# Minibinder variants against a Methanococcoides DUF1801 protein

The target was a DUF1801 domain-containing protein from Methanococcoides.

Target sequence: MEDEKQNIFNGLRFILSSYVPPLSVKIDESRRYDIYGTKPVQIGRTKKKDMFFAFIIIQKYHVGFYFSPIYTHKDRFDDATEELLHLLKGKSCFHIKRFNAAVFEDIRQLMDKGIKIYEEEGWV

Starting binder: QDKEIKILLMILKEEIMEPFYEGKTKNKKEIFKVFRKYVKKNRDIFGGNIKFLKKFFKDILEEQ

Here is the predicted structure of the unmutated complex.
């Protein structure tokens, strides 16, 4: 159980790290990996030096893949597979419970589109 | 407008949920307090619609 979650996490970290650059790493630990955009964002009175993109974290029953673009730009993801969307909980967290190469490839495709979205927004 | 709301909610989520990811706090009342302050600060974008924001908060708690 914990060994499988660590294997899932390591596989996801490998995928996410291939997008650094243009993303930047905020947290890099054995159970957590956070990546962000690199340019300022201002929306109304809220100002941030960078925009959250995604993180992975080992949790009690799953590995969580938190992916901001799936919520902020939901309409850009109408082509996501049903297998992948079945894992989506709440607004932006995919619960990954098994090492699954097809799901990992689907996540790589999410990352490709997410990067394009962040380039369009000027966040990288 | 809809995209700006979603972006602000993700920024807010990043700021308020960090202790829960790390297991430091589970006090839902404190999260609601920060959430209301944030909405009030950005009232011109959120329009004062509290039901929409309560649904979002419920959904992000379900991510755990």

All structures and binding outcomes here were computed, and none was measured experimentally.

## E22D and E63G

Binder E22 formed a salt bridge with target R32. E63, in helix 3, lay against target Y66, G90 and C93 and hydrogen-bonded to K91, S92 and H95. Mutating both gave a poorer predicted binder. D22 only grazed the target and G63 made no lasting contact, so either loss could have been responsible.

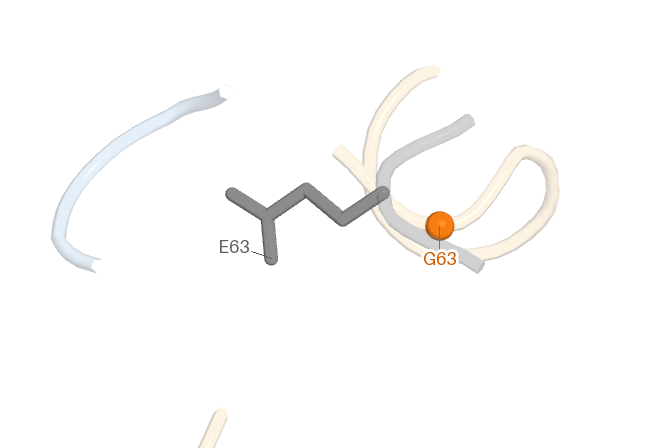
E63G, with the old binder overlaid on the new pose and no target residue near enough to draw (close-ups show old side chains gray, new ones orange and target residues blue). Only one of the repeated predictions is pictured each time, with dashes for its possible hydrogen bonds; only those that persist from model to model count as bonds in the text.

## I45V

Binder loop residue I45 rested on target I43. The valine variant outperformed the starting design in silico and became the parent. V45 kept the same hydrophobic contact with a smaller side chain, and the contacts did not explain the gain.

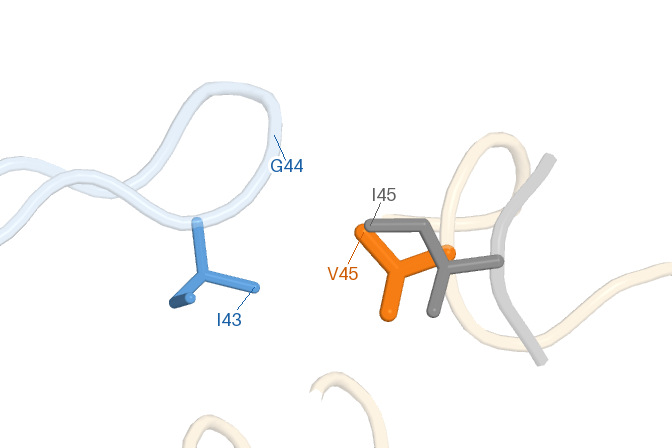
I45V beside target I43 and G44.

## K13F and E15W

In binder helix 1, K13 hydrogen-bonded to target S92 and E15 paired with target K48. Together the mutations were predicted to be strongly deleterious. F13 lay against target Y66 and K91, and W15 against K48, suggesting that aromatic packing was a poor substitute for one or both polar interactions.

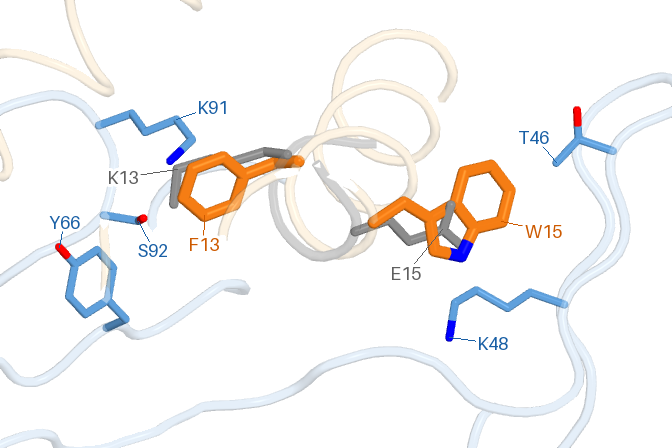
K13F and E15W with target T46, K48, Y66, K91 and S92.

## M17S

Binder M17, in helix 1, had no persistent contact with the target. The serine variant was a far poorer predicted binder. S17 made no contact either, but target K48 switched partners from binder E15 to E14. Methionine may have supported the binder's own fold, and serine also favors helices less.

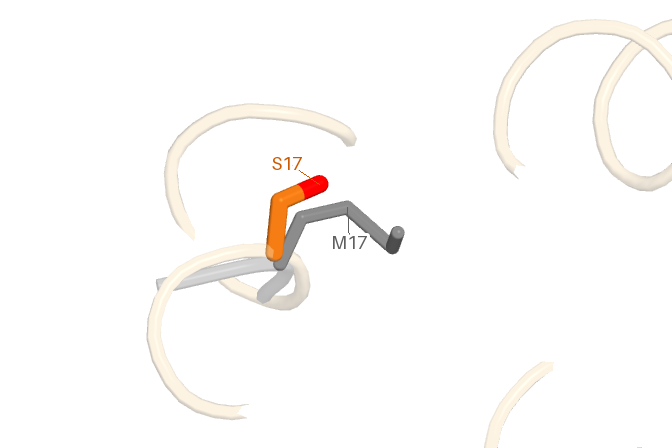
M17S, with no target residue near enough to draw.

## E4Y

Near the start of helix 1, binder E4 leaned on target I43. The tyrosine variant underperformed in silico. Y4 still touched I43, but the hydrogen bond from binder N42 to target T46 disappeared. The bulky ring may have disturbed the fit against this target loop.

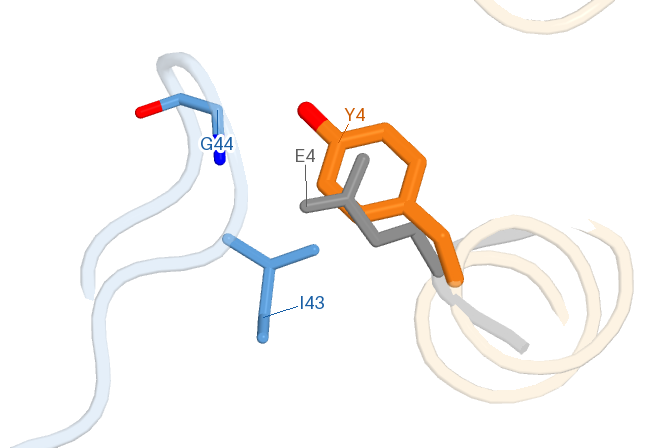
E4Y beside target I43 and G44.

## Y21S and E63F

Binder Y21 packed against target F55 and Y66, while E63 hydrogen-bonded around target S92. This variant was a poorer predicted binder than the parent. S21 lost touch with the target, and F63 settled on target Y71 and K91 without glutamate's hydrogen bonds. Both losses were plausible causes.

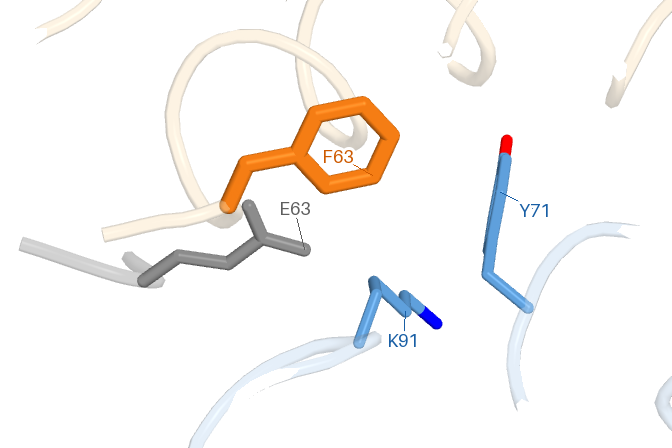
E63F with target Y71 and K91, the old binder overlaid on the new pose.

## K3R and N42A

Binder K3 touched target H73 and formed a salt bridge with E121, and binder loop residue N42 hydrogen-bonded to target T46. The double mutant underperformed badly in silico. R3 kept H73, bonded to the target T72 backbone and paired with D75 instead of E121, while A42 made no lasting contact. Their effects could not be separated.

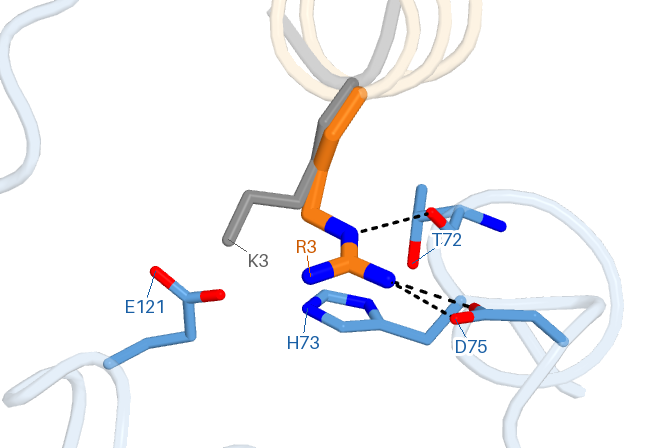
K3R with target T72, H73, D75 and E121.

## E63N

Binder E63 hydrogen-bonded to target Y66, K91, S92 and H95, partly through its backbone. Asparagine here was predicted to be deleterious. N63 retained only a contact with target G90. As with glycine and phenylalanine, the hydrogen bonds vanished, suggesting that the site needed glutamate's reach and carboxylate.

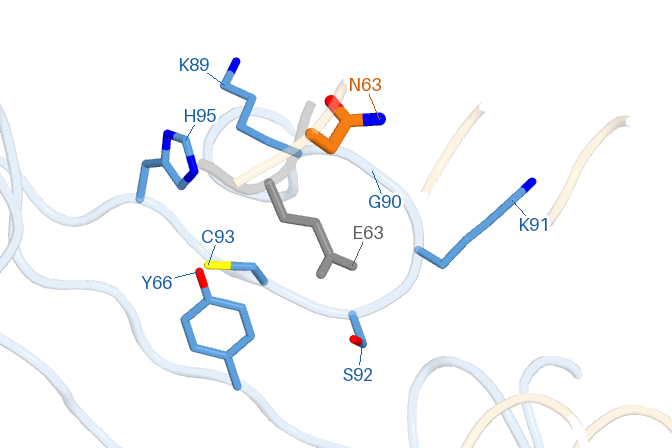
E63N with target Y66, G90, K91, S92, C93 and H95.

## I7L and K13F

Binder I7 sat in a largely hydrophobic patch of target I43, M51, T72 and W123, and K13 bonded to target S92. The pair of mutations made a much poorer predicted binder. L7 kept the same partners, whereas F13 exchanged its hydrogen bond for packing on target Y66. K13F was the likelier cause, though leucine's different shape could have contributed.

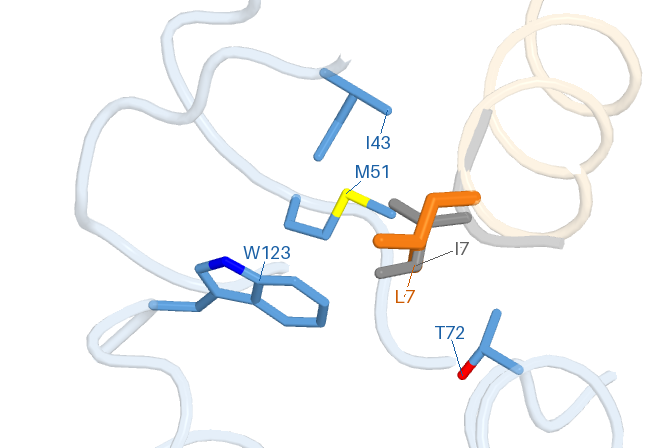
I7L with target I43, M51, T72 and W123.

## I11V and E62D

Binder I11 lay against target K48 and M51, while E62, in helix 3, only brushed target K89 and H95. Shortening both was predicted to be deleterious. V11 kept its partners and D62 still grazed K89, so the contacts offered little explanation.

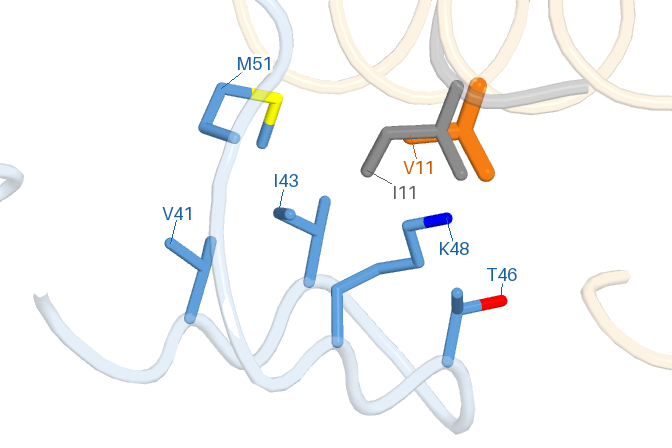
I11V with target V41, I43, T46, K48 and M51.

## E22A and K41R

In this parent, binder E22 only skimmed target R32, and K41, in helix 2, made a backbone hydrogen bond to target R45. The combination was predicted to be neutral and was not kept. Neither new residue held a contact, suggesting that both old interactions were dispensable.

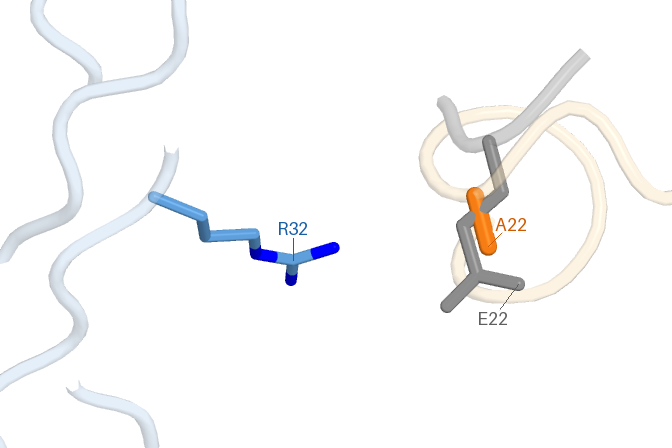
E22A near target R32.

## D59W and Q64N

Binder D59 formed a salt bridge with target K91, and the terminal Q64 hydrogen-bonded to target Y66. The variant roughly matched the parent in silico and was not adopted. W59 spread over target Y71, K91 and S92, and N64 made backbone hydrogen bonds to target Q59 and Y66. These gains may have offset the loss of the salt bridge, binder F56's packing and binder K13's bond to target S92.

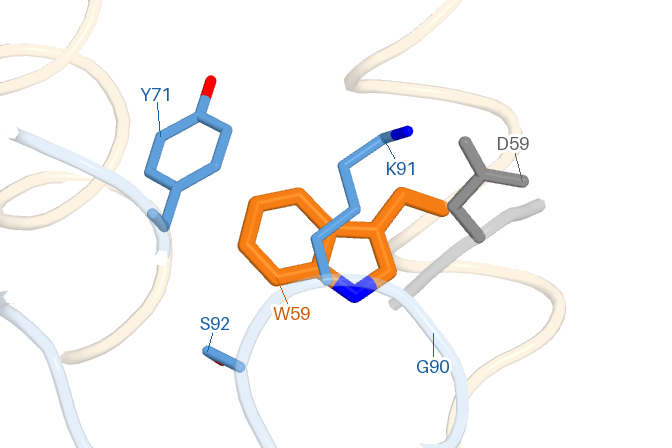
D59W with target Y71, G90, K91 and S92.

## K13H

This mutation alone replaced binder K13, the hydrogen-bond partner of target S92. It was predicted to be strongly deleterious. Like phenylalanine, histidine lost that bond and lay against target Y66. Since the preceding variant had lost the bond without a net cost, lysine's charge or flexibility probably mattered too.

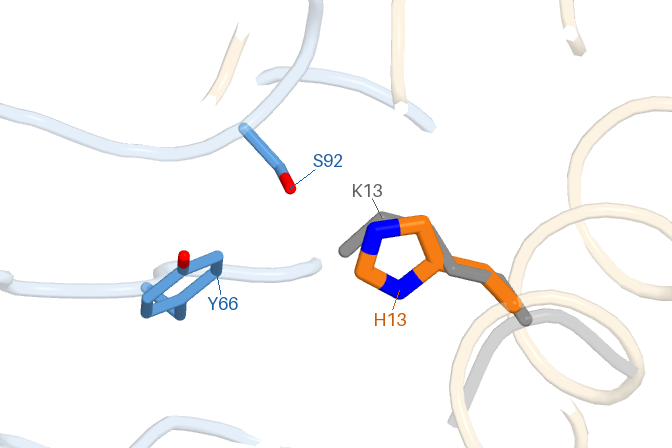
K13H with target Y66 and S92.

## E62R

Binder E62 made only glancing contact with target K89 and H95. Reversing its charge was predicted to be neutral, and the parent was retained. R62 remained peripheral, brushing those residues and target G90, so charge here seemed unimportant.

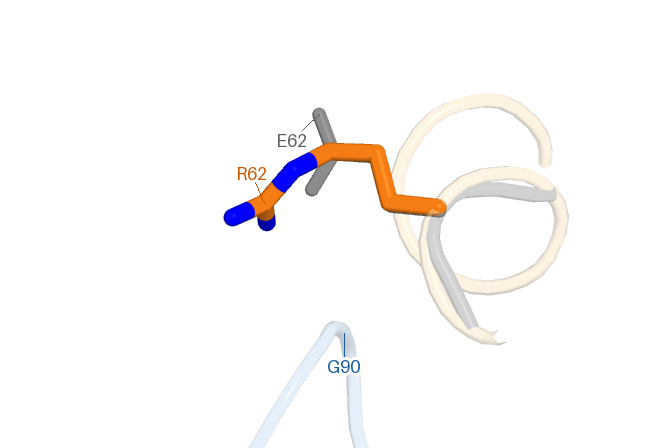
E62R near target G90.

## Y21M and E62H

Binder Y21 rested on the target's aromatic F55 and Y66, and E62 lay at the interface's edge. The resulting variant fell far below the parent in silico. M21 touched the same aromatics, and H62 grazed target K89. Given the tolerance for arginine at 62, losing the flat tyrosine ring was the more likely cause, though it was not tested alone.

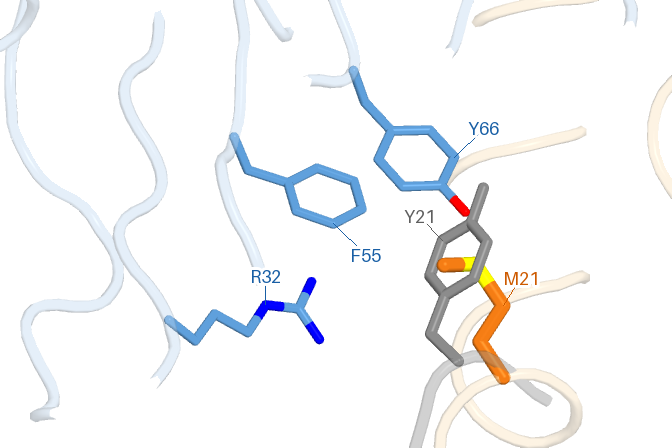
Y21M with target R32, F55 and Y66.

## I11D and E14R

In helix 1, binder I11 packed against target K48 and M51, while E14 hydrogen-bonded to target Y36 and touched F52. The double mutant was a better predicted binder and became the parent. D11 took over the salt bridge to target K48 from binder E15, and R14 kept both of its predecessor's contacts. Binder E14 had paired with K48 in several underperforming variants, so moving the negative charge to position 11 may have favored a better alignment. Neither mutation was tested alone.

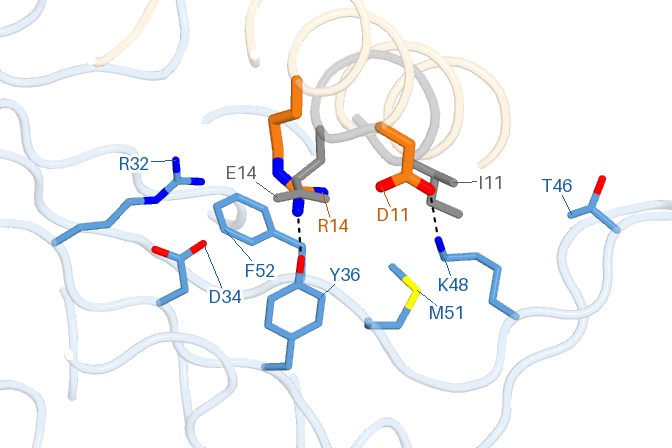
I11D and E14R with target R32, D34, Y36, K48, M51 and F52.

## K6E

Binder K6, in helix 1, lay across target Y71 and T72. With glutamate there, the variant was a far poorer predicted binder. E6 gained a salt bridge to target K91 but gave up that packing, and binder M10 lost contact with target S92. Lysine's long aliphatic stem apparently served better than the new ion pair.

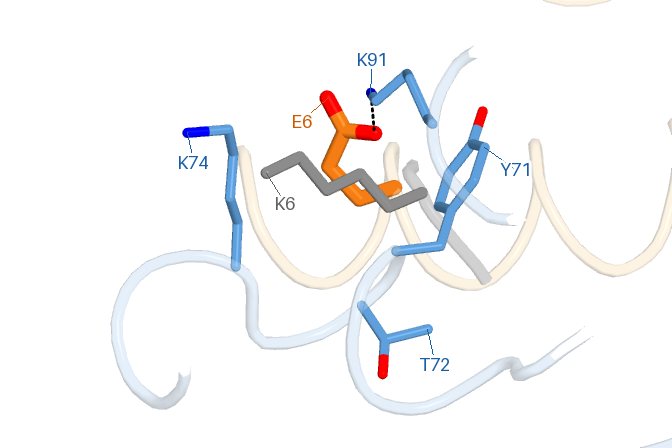
K6E with target Y71, T72, K74 and K91.

## The final design

The best design carried I45V, I11D and E14R. It far outperformed the starting binder in silico, and its interface was predicted with confidence.

Final binder: QDKEIKILLMDLKREIMEPFYEGKTKNKKEIFKVFRKYVKKNRDVFGGNIKFLKKFFKDILEEQ

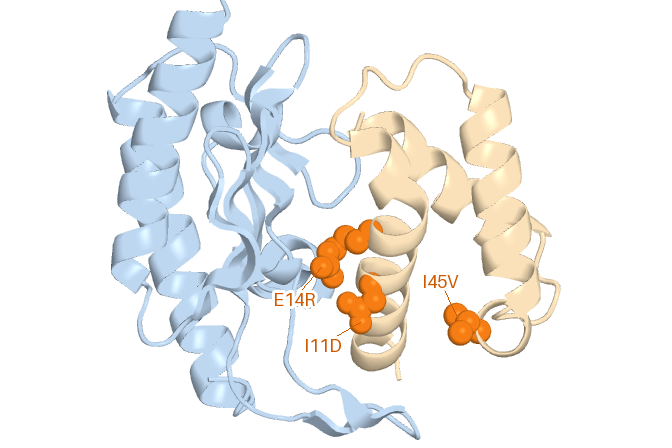
The final complex, with the target pale blue, the binder pale orange and the mutated side chains as orange spheres.

## What the predictions favored

Binder helix 1 carried most of the modelled interface. Hydrophobic I7 covered the patch around target M51 and W123, and M10 covered target F52 and Y71. The predictions favored lysine at binder position 6, against target Y71 and T72, and at 13, beside target S92. They also favored aspartate at 11, facing target K48, combined with arginine at 14, facing target Y36. Less directly, they supported an aromatic ring at 21, over target F55 and Y66. The best design also kept salt bridges from binder K3 to target E121 and from binder E18 to target R32.

Outside that helix, the predictions favored glutamate at binder position 63, bonding around target S92, and valine over isoleucine at 45. Positions 22, 41, 59, 62 and 64 accepted some substitutions without predicted gain.

The changes to avoid in the binder were rings at 13, tyrosine at 4, glutamate at 6, serine at 17 and replacement of E63. A new salt bridge did not guarantee better predicted binding, and a residue with no target contact was not necessarily safe to mutate.